# A nanobody against a mycobacterial ANTAR domain protein

The target was an ANTAR domain-containing protein from Mycobacteriaceae, or possibly one domain of it. Its site was mostly helical, with hydrophobic side chains lying beside polar and charged ones.

Target sequence: MFHRSAGGRMRAEGVPPLDGRRALDLAEGILIGLRRCSVQQAFDELVTVARRHKVTVLAVASALVELATDAPAVPGHGLEVRAAVQVEWGQLLRSGGVPRLAAG

Starting nanobody: EVQLLESGGGLVQPGGSLRLSCAASGRTSDIVVGAWFRQAPGKERELVSEIFVSGATNYADSVKGRFTISRDNSKNTLYLQMNSLKPEDTAVYYCNAVTLRDFSLTDYWGQGTLVTVSS

All structures and binding effects here were computed, and none was measured. Residues are numbered sequentially along each chain, without an antibody scheme. Each step changed the running best binder, initially this nanobody, and its changes were discarded unless noted.

## CDR3 and the surface around target Val57

The first step combined Phe103Ile and Leu105Trp in CDR3, and the complex was predicted to be far less stable. Binder Phe103 had rested against target Gly20, Arg21, Leu24 and Leu58, with a backbone hydrogen bond to Val57, while binder Leu105 met target Val47, Ala50, Arg51 and Val57. The variant could not be placed reliably, and neither change could be blamed alone.

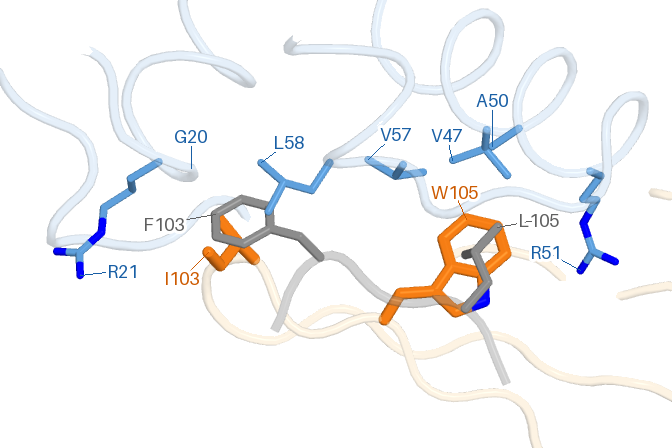
Phe103Ile and Leu105Trp, with old side chains gray, new ones orange, and target residues including Arg21, Val47 and Val57 blue. The close-ups each come from a single predicted structure, whose polar contacts are dashed; only those that persist from model to model count as bonds in the text.

## CDR2 and target Asp44 and Arg51

Ser54Leu, in CDR2, rendered the binder far less potent in predicted binding. The serine had touched target Gln40 and hydrogen-bonded to Asp44. No dependable arrangement emerged with leucine, whose bulkier, nonpolar side chain cannot make that bond and probably suited the acidic neighbor poorly.

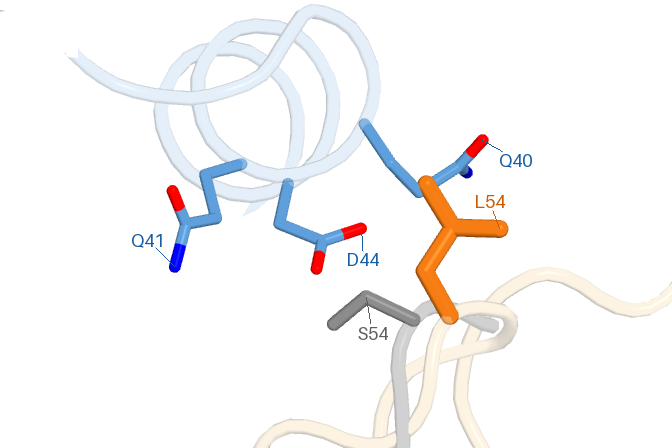
Ser54Leu, laid onto the earlier pose, beside target Gln40, Gln41 and Asp44.

In the Glu50Asn variant, the modelled interaction was weakened. Binder Glu50 had formed a salt bridge with target Arg51, and the variant's position was uncertain. Asparagine is shorter and neutral, so losing the charge pairing was the likely cost.

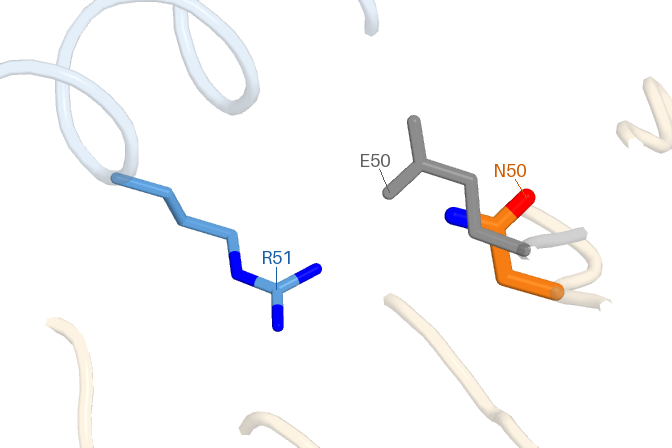
Glu50Asn beside target Arg51.

## Across CDR2 and CDR3

With Asp102Phe in CDR3, the complex was expected to be about as stable as before. Neither side chain kept a steady contact with the target, which may explain why so large a chemical difference mattered so little.

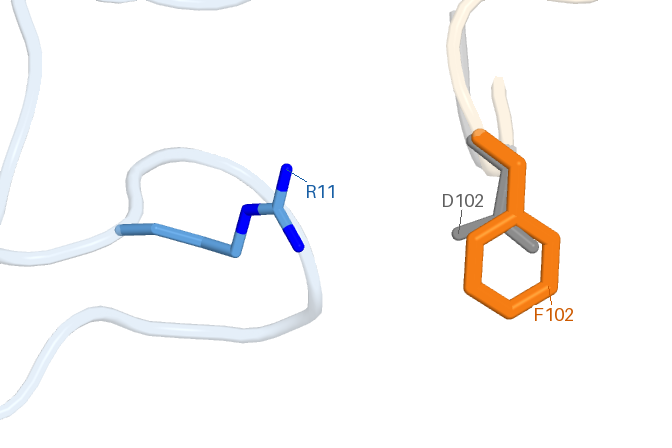
Asp102Phe with target Arg11.

Glu50Lys in CDR2 and Val98Thr in CDR3 together made predicted binding far weaker. Both original residues had engaged target Arg51, by salt bridge and packing respectively, and the variant had no clear binding orientation. Lysine plausibly repelled the arginine, although the polar threonine may also have contributed.

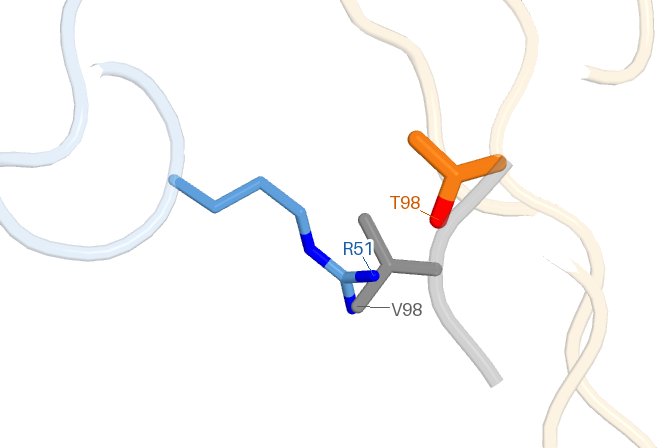
Val98Thr beside target Arg51.

In the variant carrying Ala56Tyr in CDR2 and Asn96Glu in CDR3, the computed interaction was weakened. Binder Ala56 had only grazed target Asp44, as binder Asn96 had target Arg51. The new placement was uncertain, and those faint contacts did not explain the loss.

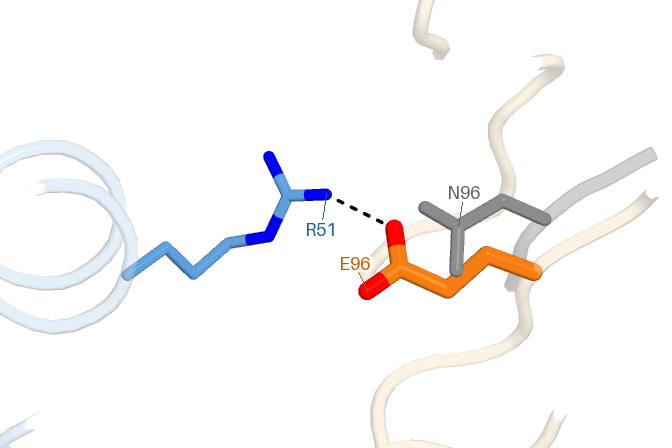
Asn96Glu beside target Arg51.

Once the binder acquired Phe103Met, the predicted complex was less stable. No trustworthy structure showed where methionine sat, but its flexible chain may have covered target Gly20, Arg21, Leu24 and Leu58 less well than the flat ring had.

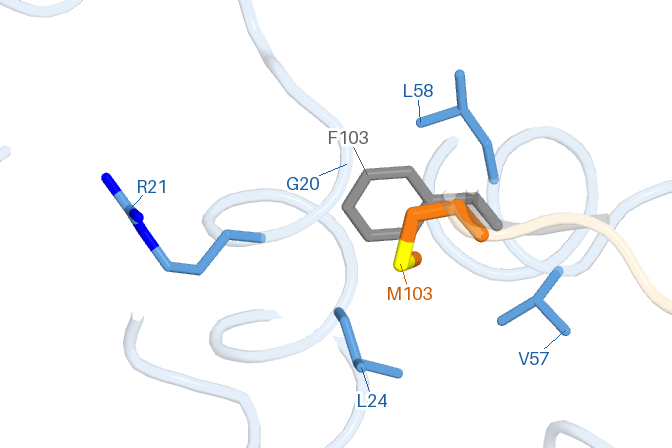
Phe103Met among target Gly20, Arg21, Leu24, Val57 and Leu58.

## The target helix around Phe43

Val33Ile in CDR1 and Val53Phe in CDR2 rendered the binder far more potent in predicted binding, and both entered the running best. Binder residue 33 moved its packing from target Arg51 to Val47. Where binder Val53 had merely brushed target Gln40 and Asp44, phenylalanine lay against Gln40 and Phe43, and its backbone hydrogen-bonded to Asp44. The larger side chains probably buried more of this helix, though their separate shares were unknown.

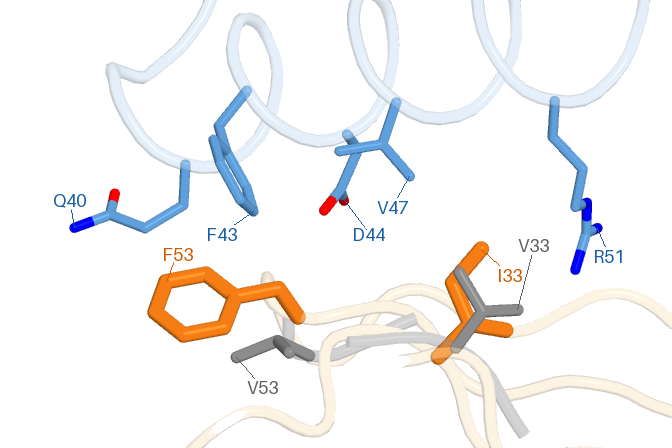
Val53Phe and Val33Ile with target Gln40, Phe43, Asp44, Val47 and Arg51.

## Packing around target Leu24 and Val57

In the Phe103Val variant, the modelled interaction was greatly weakened. The ring's contacts around target Leu24 and Leu58 gave way to an ill-defined complex. Valine is hydrophobic, but was probably too short to span that patch.

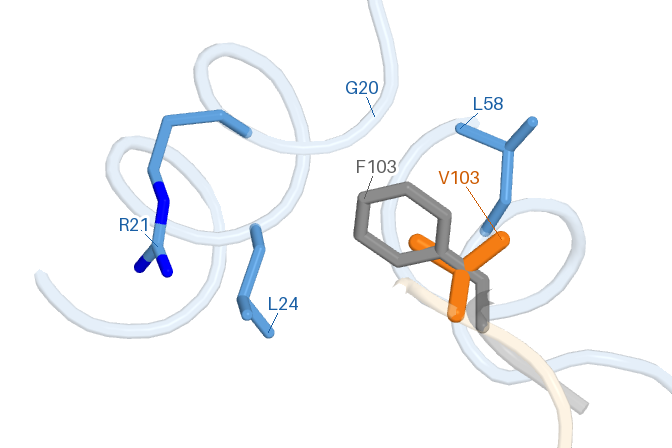
Phe103Val among target Gly20, Arg21, Leu24 and Leu58.

With Phe103Trp, the complex was predicted to be more stable, and the change was carried forward. Tryptophan kept the contacts with target Gly20, Leu24 and Leu58 and the backbone bond to Val57, and here packed against Val57 in place of Arg21. Its broader ring system likely covered the patch more fully.

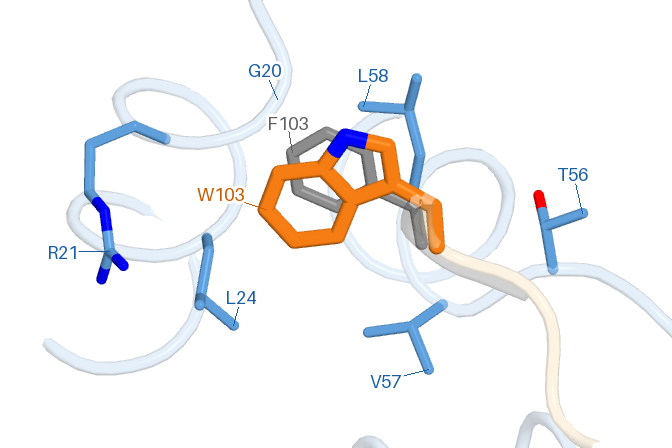
Phe103Trp among target Gly20, Arg21, Leu24, Thr56, Val57 and Leu58.

Phe52Met in CDR2 and Leu100Phe in CDR3 lowered the binder's expected affinity. Binder residue 52 still touched target Asp44, and binder residue 100 still met target Phe43 and Val57. Elsewhere, binder Ile33 gained target Arg51 and binder Leu105 lost target Ala50. These small rearrangements did not clearly explain the outcome.

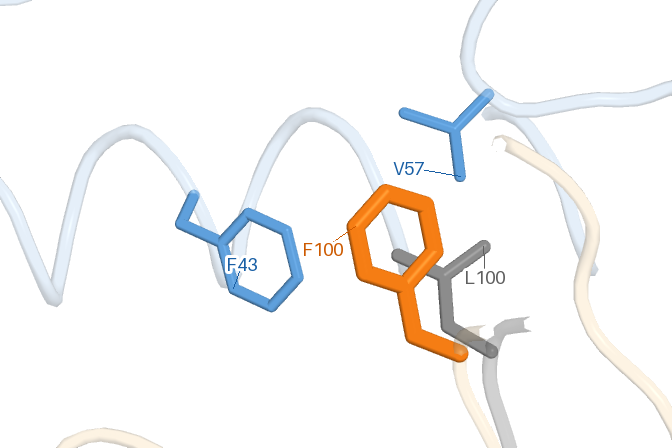
Leu100Phe beside target Phe43 and Val57.

In the Trp103Leu variant, the computed interaction was weakened. Leucine retained target Gly20 and Leu58 and made backbone bonds to Val57 and Leu58, but stopped packing against Leu24 and Val57. Binder Ile33 gained target Arg51, while binder Ser54 lost target Gln41. The added backbone bond apparently could not make up for the smaller covered surface.

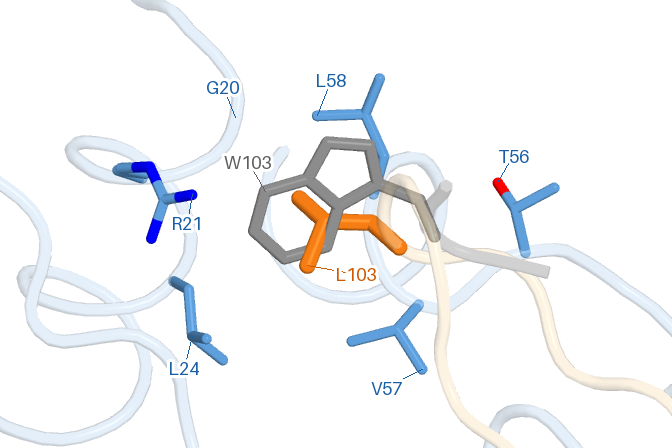
Trp103Leu among target Gly20, Arg21, Leu24, Thr56, Val57 and Leu58.

## CDR loops and the helix from target Gln40 to Arg51

With Asp102Asn, the predicted complex was about as stable as before. Binder residue 102 again had no lasting target contact, suggesting that its charge mattered little. Binder Val98 lost touch with target Arg51 at no evident cost.

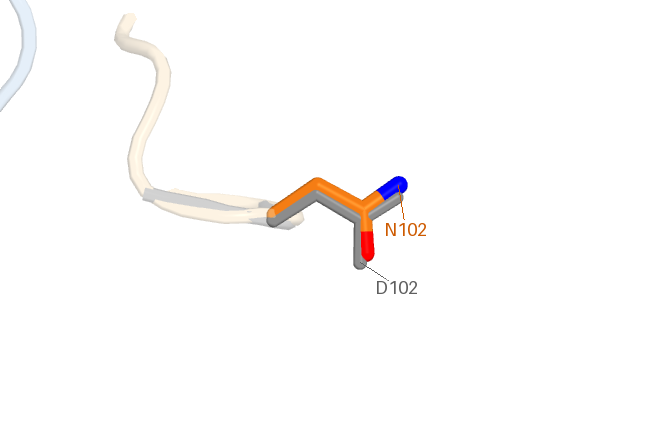
Asp102Asn, with no target residue near enough to draw.

Phe53His left the binder far less potent in modelled binding. Histidine only skimmed target Gln40, giving up the packing against Phe43 and the backbone bond to Asp44. Neighboring binder Ser54 also lost its contact with target Gln41 and its own backbone bond to Asp44. A smaller, more polar ring seemed unable to hold this part of CDR2 against the helix.

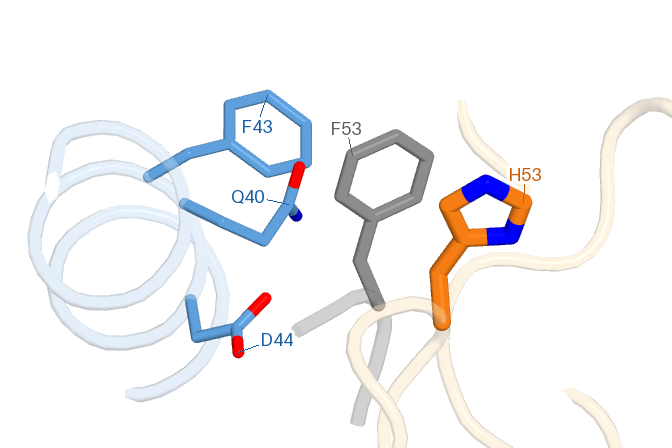
Phe53His beside target Gln40, Phe43 and Asp44.

In the Val98Trp variant, the predicted interaction was strengthened, and this CDR3 change joined the running best. Tryptophan lay against target Arg51 as valine had, and binder Ile33 now reached that arginine too. An indole offers arginine a broad, electron-rich face, so wider packing or a cation–π attraction may have helped.

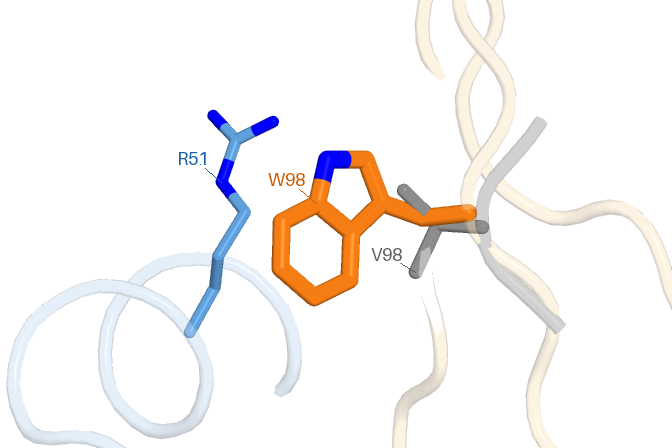
Val98Trp beside target Arg51.

When the binder acquired Ile33Tyr and Phe53Trp, the computed complex was far less stable. Both positions kept their partners, except that binder residue 53 lost a contact it had by then with target Phe2. However, the binder shifted. Its Trp98 left target Arg51 for Val47 and Val57, its Phe52 gained target Val47, and its Ser54 and Leu100 lost target Gln41 and Phe43, respectively. The combined bulk may have crowded the interface.

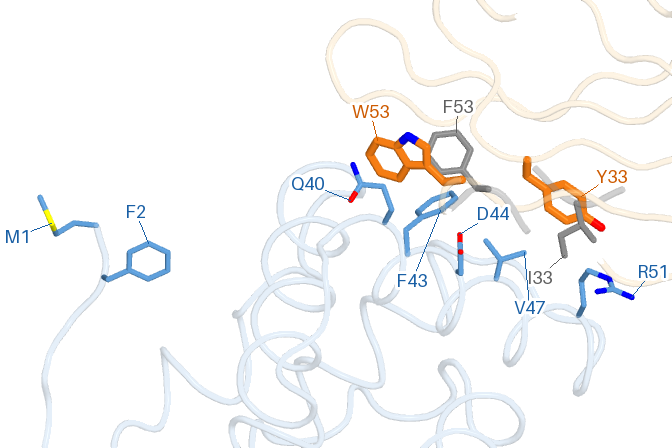
Phe53Trp and Ile33Tyr with target residues including Phe2, Gln40, Phe43, Val47 and Arg51.

Ala56Gly and Leu100Gly sharply reduced predicted affinity. Neither glycine held a target contact, whereas binder Leu100 had covered target Phe43 and Val57, and binder Ala56 had grazed target Asp44. The binder moved: its Ile33 traded target Arg51 for Phe43, its Asn96 hydrogen-bonded to target Arg51, and its Trp98 gained target Val47, while its Phe53 and Ser54 lost target Phe2 and Gln41, respectively. Lost leucine packing was a plausible cause, though either glycine could have loosened its loop.

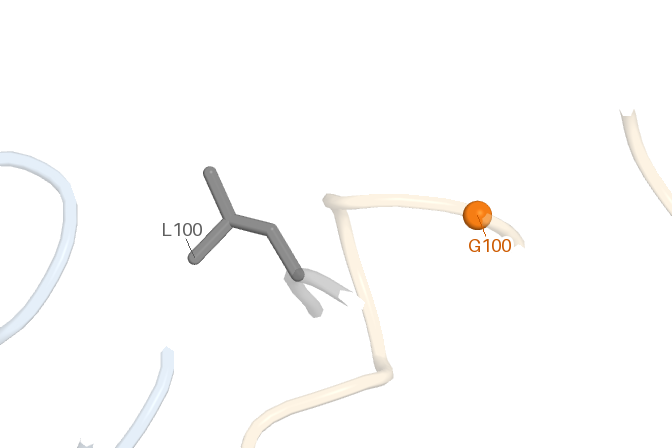
Leu100Gly, with the old binder laid onto the new pose and no target residue near enough to draw.

## The whole interface

The best design overall carried Val33Ile, Val53Phe, Val98Trp and Phe103Trp. It was predicted to bind far better than the starting nanobody, with a confidently modelled interface.

Final sequence: EVQLLESGGGLVQPGGSLRLSCAASGRTSDIVIGAWFRQAPGKERELVSEIFFSGATNYADSVKGRFTISRDNSKNTLYLQMNSLKPEDTAVYYCNAWTLRDWSLTDYWGQGTLVTVSS

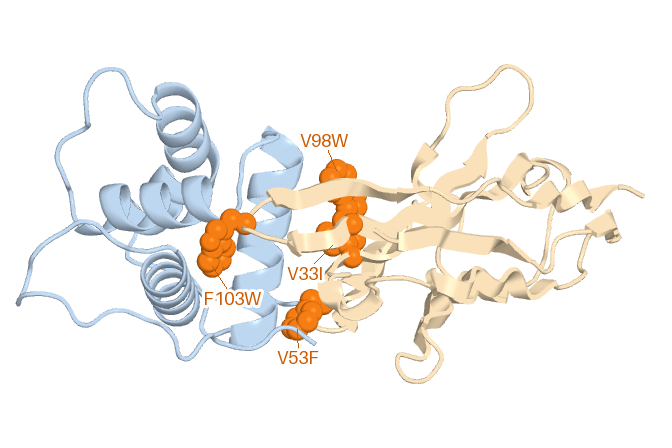
The final complex, with the target pale blue, the binder pale orange, and side chains that differ from the start as orange spheres.

The predictions favored aromatic packing around a few polar anchors. Binder position 103 did best with tryptophan against target Gly20, Arg21, Leu24 and Leu58. Binder position 53 suited phenylalanine against target Phe2, Gln40 and Phe43, alongside binder Ile33, whose own benefit was never isolated. Target Arg51 was best served by an acidic side chain at binder position 50 and tryptophan at 98. Binder Ser54 supplied a small hydrogen-bonding partner for target Asp44, and binder Leu100 and Leu105 covered the surface around target Val57. Binder position 102 tolerated both replacements tried.

The predictions argued against nonaromatic residues at binder position 103, histidine at 53, leucine at 54 and removing the negative charge at 50. From paired changes only, they also disfavored further bulk at 33 and 53 and replacing the leucines at 100 or 105.